The target is a nucleoid-associated protein of the YbaB/EbfC family from Nocardia: MNQAMDELEARANRTLNRLRDLADQMAEVRVRETSSDGAITVVVDGNGTLQDLTLSTAIAKLTPAEFERVLVGTAGRAAQRAFAERGDLVNAFNEELRE

The starting nanobody, numbered sequentially rather than by an antibody scheme: DVQLVESGGGLVQAGGSLRLSCAASGFTFGIVVYYWGRQAPGKGREWVSGIVLSSGSTAYASSVKGRFTISRDNAKNTLYLQMNNLKPEDTALYYCVKIDLYYGVALRGVGALSYWGQGTQVTVSS

Structure prediction before any mutation:
Amino acid sequence: MNQAMDELEARANRTLNRLRDLADQMAEVRVRETSSDGAITVVVDGNGTLQDLTLSTAIAKLTPAEFERVLVGTAGRAAQRAFAERGDLVNAFNEELRE
Amino acid sequence: DVQLVESGGGLVQAGGSLRLSCAASGFTFGIVVYYWGRQAPGKGREWVSGIVLSSGSTAYASSVKGRFTISRDNAKNTLYLQMNNLKPEDTALYYCVKIDLYYGVALRGVGALSYWGQGTQVTVSS
Repeated sequence: MNQAMDELEARANRTLNRLRDLADQMAEVRVRETSSDGAITVVVDGNGTLQDLTLSTAIAKLTPAEFERVLVGTAGRAAQRAFAERGDLVNAFNEELRE
Repeated sequence: DVQLVESGGGLVQAGGSLRLSCAASGFTFGIVVYYWGRQAPGKGREWVSGIVLSSGSTAYASSVKGRFTISRDNAKNTLYLQMNNLKPEDTALYYCVKIDLYYGVALRGVGALSYWGQGTQVTVSS
């Protein structure tokens, strides 16, 4: 094989490595949010999927309706941050490809 | 439709044990959190214990920690609350709640759907 084929293979490998790095970075996204009262802590991944839920004794001071509101609010803030981190990773990746 | 049916309540002597069941039917959507609540006569509703379906993570109110155990049988789609060393102050209507958390594209955020059982009475005599 000639020099042109070796160069094409090298460029393909560099692109594959960058894609693997992006996938690894996205798989590593974890966002932890705690409610202001400390009653609820959630951890979400880069897709906003709930990974962990921790409750404290402060839960006893919440009505069931307040619990639901705080849970949704805390999970929502965590998801919003996770999506922002994912978007930043994609933007950085696209910027690298244009260089 | 999602339906939740509690059972296993009754009259028990102080120091005794009961196991509550919450049979769930219907559609499961998103990430699911189950919890048990209770309401004593003349009092407001109180959060007792919760479990995250996917991870199995649990939490307990301090008043029941060490005495109550929440669990779930995924094959039977049934939530349990094992209650040991029962006290008169545990007397209440116990109900289960299912919360489906989802990302709503139209909402551009997290939403929730909550479903409530009608409850099962637990009475602890001294």

All structures and changes in binding described here were predicted by computer, not measured.

The first trial, Y35E, replaced a CDR1 tyrosine that rested against target F67. In this binder, Y35E was predicted to reduce binding, so the starting design remained the baseline. The variant could not be placed reliably on the target. A charged glutamate was probably a poor substitute for an aromatic ring beside phenylalanine.

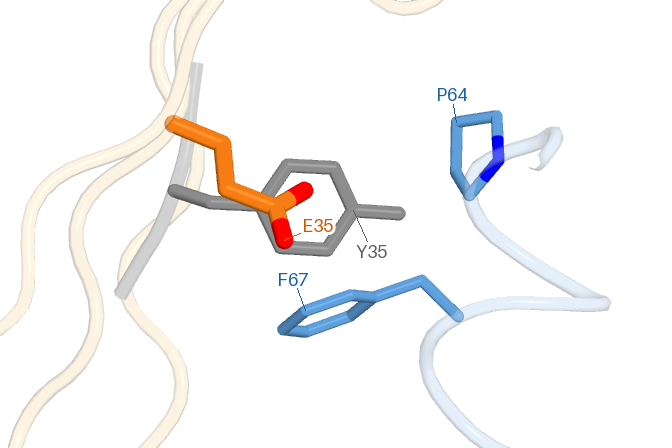
Y35E near target P64 and F67, with the old side chain gray, the new one orange and target residues blue. Dashes in these pictures mark polar contacts in a single prediction; only those that persist from model to model count as bonds in the text.

S114Q lengthened a CDR3 serine that hydrogen-bonded to target E68. Predicted target engagement fell relative to the baseline. Again, no dependable arrangement of the complex emerged. Glutamine can also form hydrogen bonds, so its extra length may have been the difficulty.

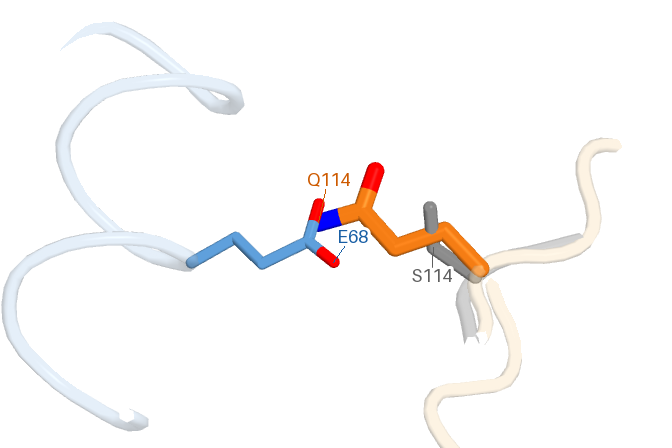
S114Q, laid onto the earlier design's pose, beside target E68.

V110I enlarged a CDR3 valine lying against target V72, A75 and G76. Upon this replacement, the complex was predicted to form about as readily, and valine stayed. The binder shifted, with isoleucine touching target A75, G76 and A79. Binder I99 gained target L71 while binder W116 lost target P64, suggesting an even trade.

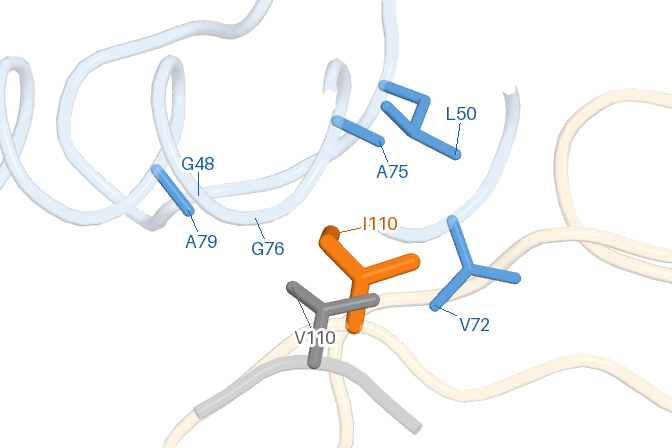
V110I with target G48, L50, V72, A75, G76 and A79.

Y35R put arginine in place of the tyrosine against target F67. In this binder, Y35R reduced predicted binding. It gave no trustworthy pose. With both charges disfavored, the position seemed to prefer an uncharged, perhaps specifically aromatic, side chain.

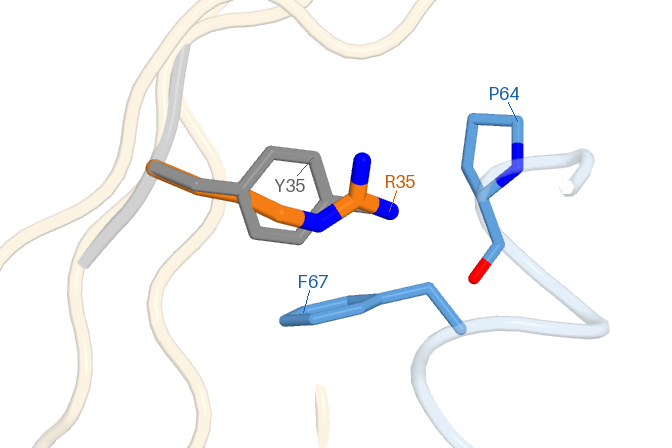
Y35R, laid onto the earlier design's pose, near target P64 and F67.

Y103V shrank a CDR3 tyrosine that touched target F83. Predicted engagement improved greatly, and this variant became the baseline. Valine contacted target G48, L50, A79 and F83 in a shifted pose. Binder I31 gained target D52 and L53, and binder V33 gained target F67, although binder W47 lost target L55. The benefit may have come from this broader reseating more than from valine itself.

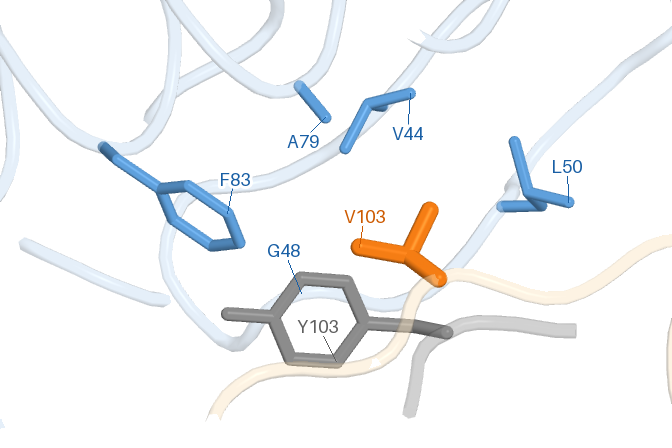
Y103V, with the old binder laid onto the new pose, among target V44, G48, L50, A79 and F83.

A112L extended a CDR3 alanine that only grazed target V72. With it, the complex was expected to form more readily, and the replacement joined Y103V in the baseline. Leucine reached target E68, L71 and V72. Its larger nonpolar side chain probably covered helix surface that alanine had left open.

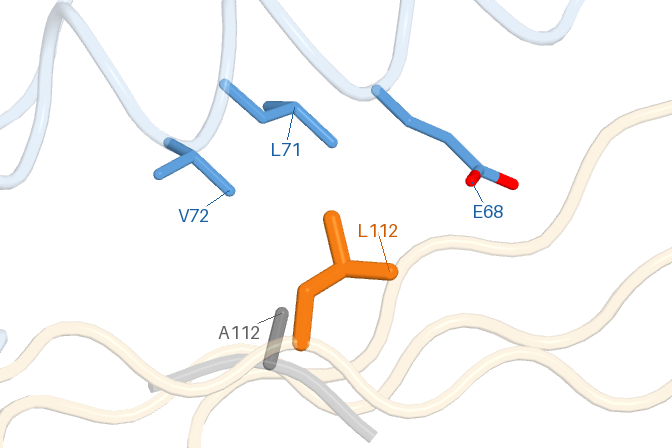
A112L with target E68, L71 and V72.

L101V shortened a CDR3 leucine in contact with target L50 and L71. In this binder, L101V was predicted to weaken binding, and leucine stayed. Valine kept both partners, but binder V33 lost target F67. Two hydrogen bonds also disappeared: one from binder Y35 to target E68, and one between the backbones of binder W47 and target L62. The shorter side chain may have disturbed how the rest of the binder sat.

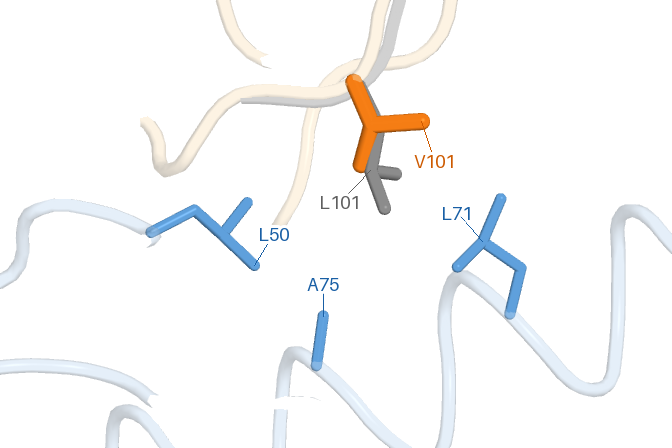
L101V with target L50, L71 and A75.

S57Q changed a CDR2 serine that touched target T54 and hydrogen-bonded to the backbone of target L55. Predicted engagement was comparable to that of the baseline, which kept its serine. Glutamine preserved both interactions and added packing against target L55, but the hydrogen bonds of binder Y35 and W47 were lost. The local gain plausibly offset the distant losses.

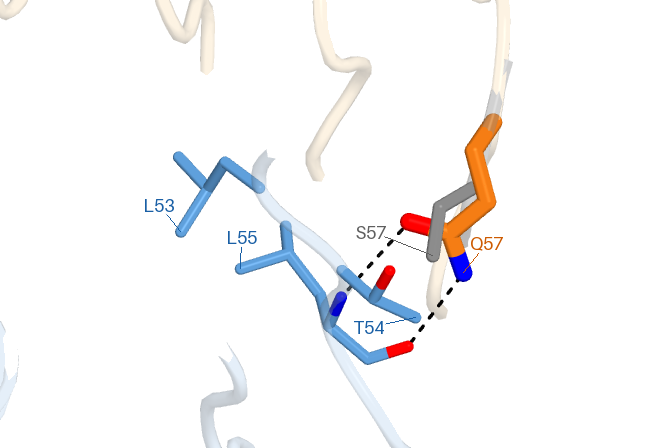
S57Q with target L53, T54 and L55.

V103L enlarged the valine that now lay against target G48, L50 and A79. Upon V103L, the modelled complex formed about as readily, and the baseline was unchanged. Leucine kept target G48 and L50 and exchanged A79 for V44, suggesting that this patch accepted more than one hydrophobic shape.

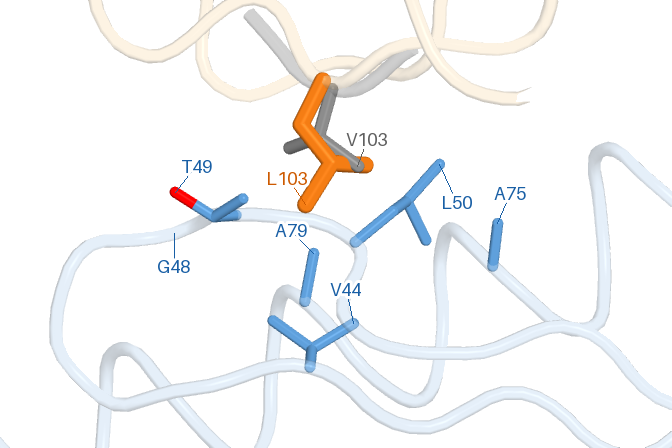
V103L with target V44, G48, T49, L50, A75 and A79.

L107E placed a charge at a CDR3 position with no consistent target contact. In this binder, L107E did not appreciably alter predicted binding and was not kept. Glutamate touched target F83 and formed a salt bridge with target R86. Such a pair may gain little because both charges already interact well with water.

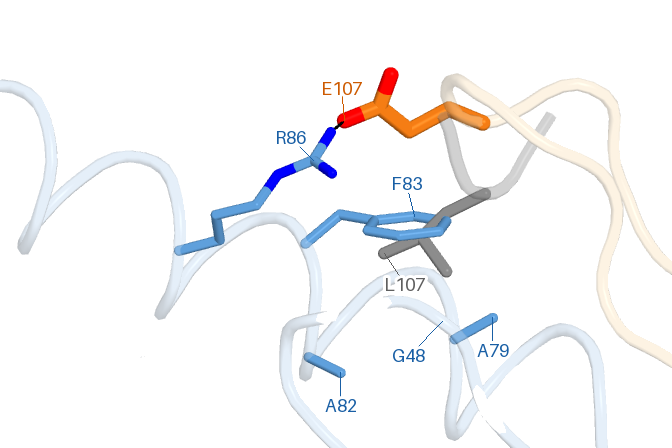
L107E with target G48, A79, A82, F83 and R86.

V52A+V103Y trimmed a CDR2 valine touching target L53 and L55, and restored tyrosine where valine touched target G48, L50 and A79. Predicted engagement improved, and the pair entered the baseline. Alanine kept both contacts, tyrosine met target G48, A79 and F83, and binder S54 gained hydrogen bonds to target D52 and the backbone of target L53. The smaller residue may have let CDR2 approach the target strand while tyrosine suited the altered setting, but neither replacement could be credited alone.

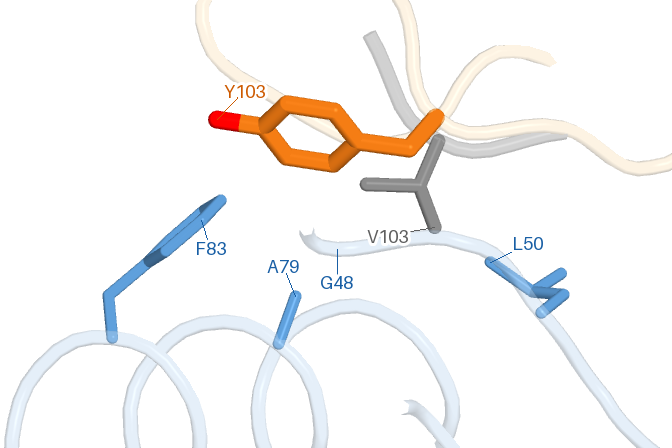
V103Y with target G48, A79, F83 and L50.

S57K replaced the serine that now touched target T54 and L55 and hydrogen-bonded to the latter's backbone. With lysine there, the complex was predicted to form far less readily. Lysine merely brushed target T54. Binder S114 gained a hydrogen bond to target E68, but binder V33 and Y35 lost contacts with that helix. A long, charged side chain probably could not reproduce serine's close fit against the strand.

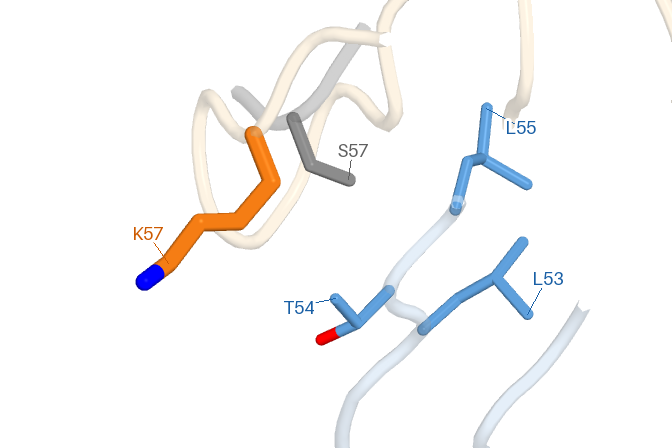
S57K with target L53, T54 and L55.

S57Q+G104D changed the same serine together with a CDR3 glycine that had no lasting target contact. In this binder, the pair reduced predicted binding and was dropped. Glutamine kept the backbone hydrogen bond and its contact with target T54 but no longer packed against target L55, while aspartate found no steady partner. The lost packing may have mattered, although this trial could not separate the two replacements.

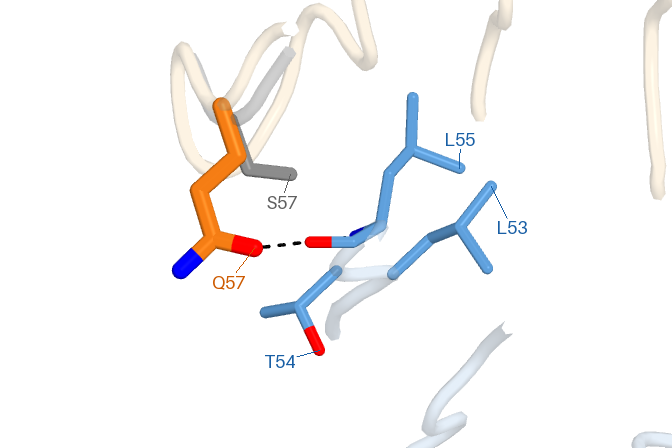
S57Q, from S57Q+G104D, with target L53, T54 and L55.

S57A removed the hydroxyl from that serine, the hydrogen-bond partner of the target L55 backbone. Predicted engagement declined relative to the baseline. Alanine still touched target T54 and L55, but the hydrogen bond was gone, as were those of binder Y35 and W47 and the contact of binder R45 with target P64. Small size alone was apparently not enough.

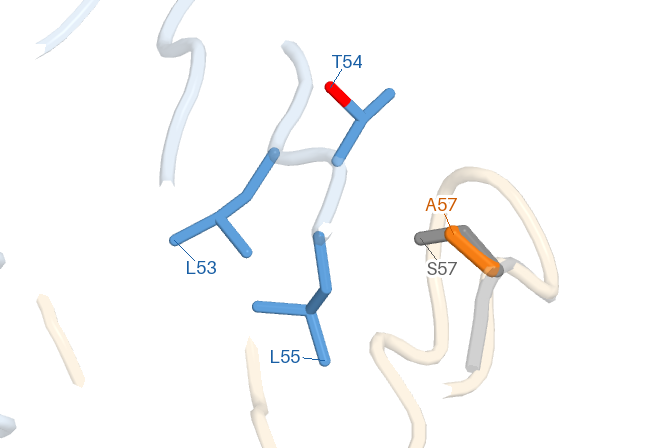
S57A with target L53, T54 and L55.

S55N+L101V altered a CDR2 serine hydrogen-bonded to the backbone of target L53, along with the leucine against target L50 and L71. Upon this double replacement, the complex was expected to form about as readily, and neither change was kept. Asparagine retained the backbone bond and added hydrogen bonds to target D52 and T54. Valine held both contacts, though binder I99 lost target L71. The new bonds may have offset a cost of L101V, but that cost had been seen only in an earlier baseline.

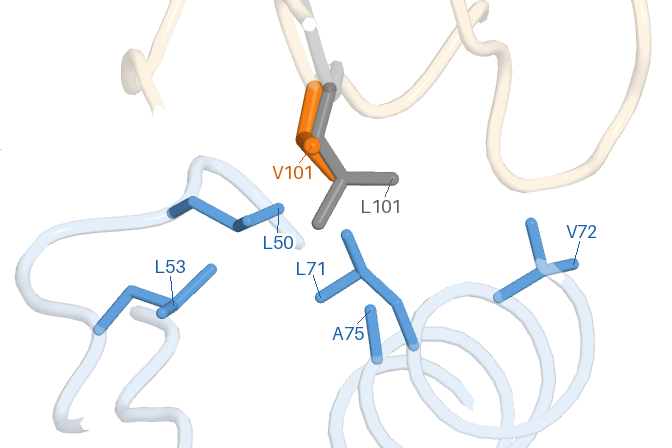
L101V, from S55N+L101V, with target L50, L53, L71, V72 and A75.

S57Q was then tried alone in the current baseline, where serine lay against target T54 and L55 and bonded to the backbone. Predicted engagement dropped sharply. Glutamine retained only its contact with target T54, and the hydrogen bonds of binder Y35 and W47 disappeared. Since S57Q had been neutral before V52A+V103Y, a more closely seated CDR2 may have left it less room. The contacts did not explain why the loss had been milder alongside G104D.

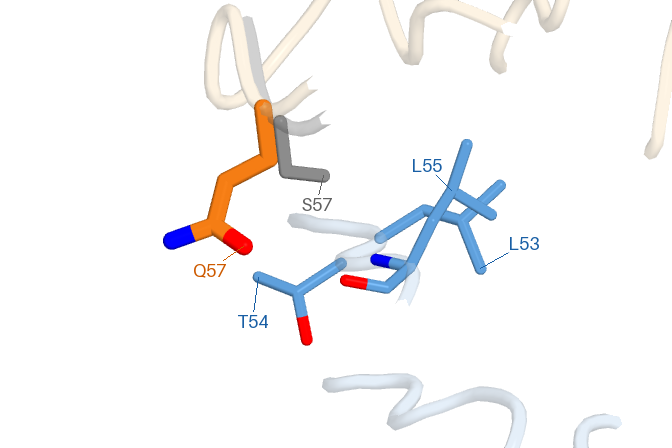
S57Q alone, with target L53, T54 and L55.

L112S put a small polar residue in place of the leucine covering target E68, L71 and V72. In this binder, L112S was predicted to reduce binding greatly. Serine only skimmed target V72, and binder W47 lost its hold on target L62. New contacts from binder V33, V110 and S114 evidently did not compensate. Together with A112L, this pointed to a need for nonpolar bulk against the helix.

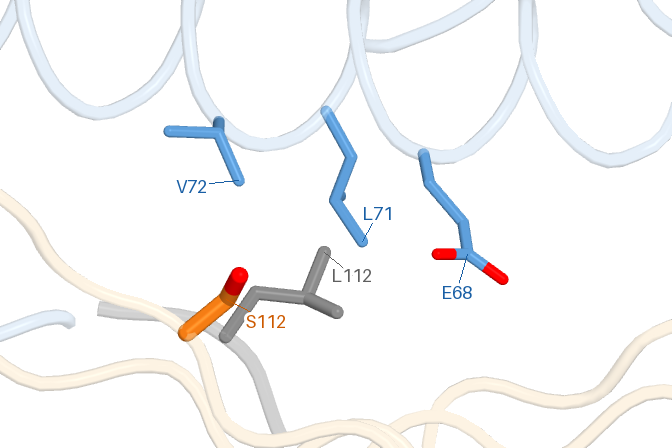
L112S with target E68, L71 and V72.

G50S added a side chain to a CDR2 glycine that lightly touched target L55. Upon G50S, the modelled complex formed far less readily. Serine made only faint contact with target L55 and F67. Binder W47 gained other contacts but lost its backbone bond to target L62, while binder Y35 lost its bond to target E68 and binder R45 lost target P64. Even a small side chain here may have displaced its neighbors.

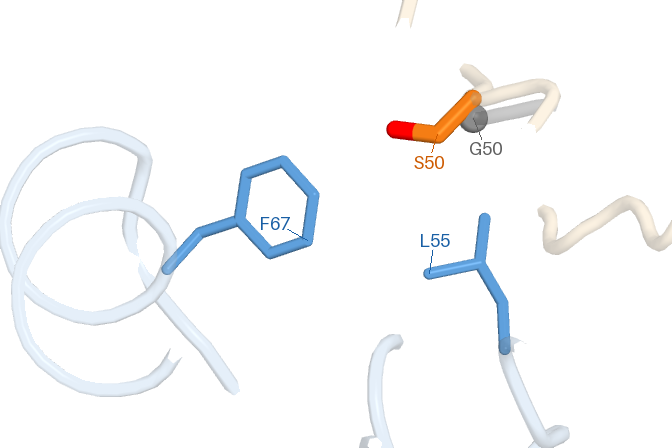
G50S with target L55 and F67.

The best design overall came from the V52A+V103Y trial. Because position 103 had returned to tyrosine, it differed from the start only by V52A+A112L. Its predicted binding was far better than the starting design's, although the modelled interface was only moderately certain.

Its sequence was: DVQLVESGGGLVQAGGSLRLSCAASGFTFGIVVYYWGRQAPGKGREWVSGIALSSGSTAYASSVKGRFTISRDNAKNTLYLQMNNLKPEDTALYYCVKIDLYYGVALRGVGLLSYWGQGTQVTVSS

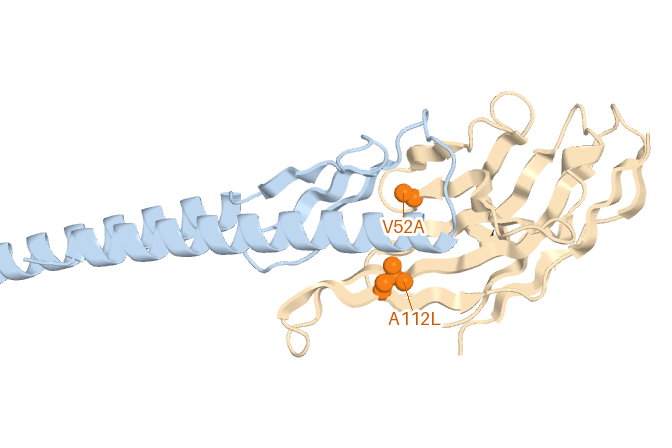
The whole final complex, with the target pale blue, the binder pale orange and the side chains that differ from the start as orange spheres.

For this target, the predictions favored nonpolar coverage of the helical surface combined with close hydrogen bonding along the strand. On the helix, that meant tyrosine at binder position 35 against target F67 and a bulky aliphatic residue at binder position 112 against target E68, L71 and V72, supported by binder I99, L101 and V110. Binder position 103 accepted several hydrophobic side chains near target G48, with the preference apparently depending on the rest of the design. Along target D52 to L55, the predictions favored a compact CDR2: glycine at 50, alanine at 52 (tested only together with V103Y), and small hydrogen-bonding residues at 54, 55 and especially 57, where serine fared best.

The predictions argued against a charge at binder position 35, serine at 50 or 112, long side chains or loss of the hydroxyl at 57, valine alone at 101, and glutamine at 114. They did not reward an added salt bridge to target R86. Many disfavored replacements also broke the hydrogen bonds from binder Y35 to target E68 and from binder W47 to target L62, so the favored side chains tended to be those that fitted locally while leaving the rest of the interface seated.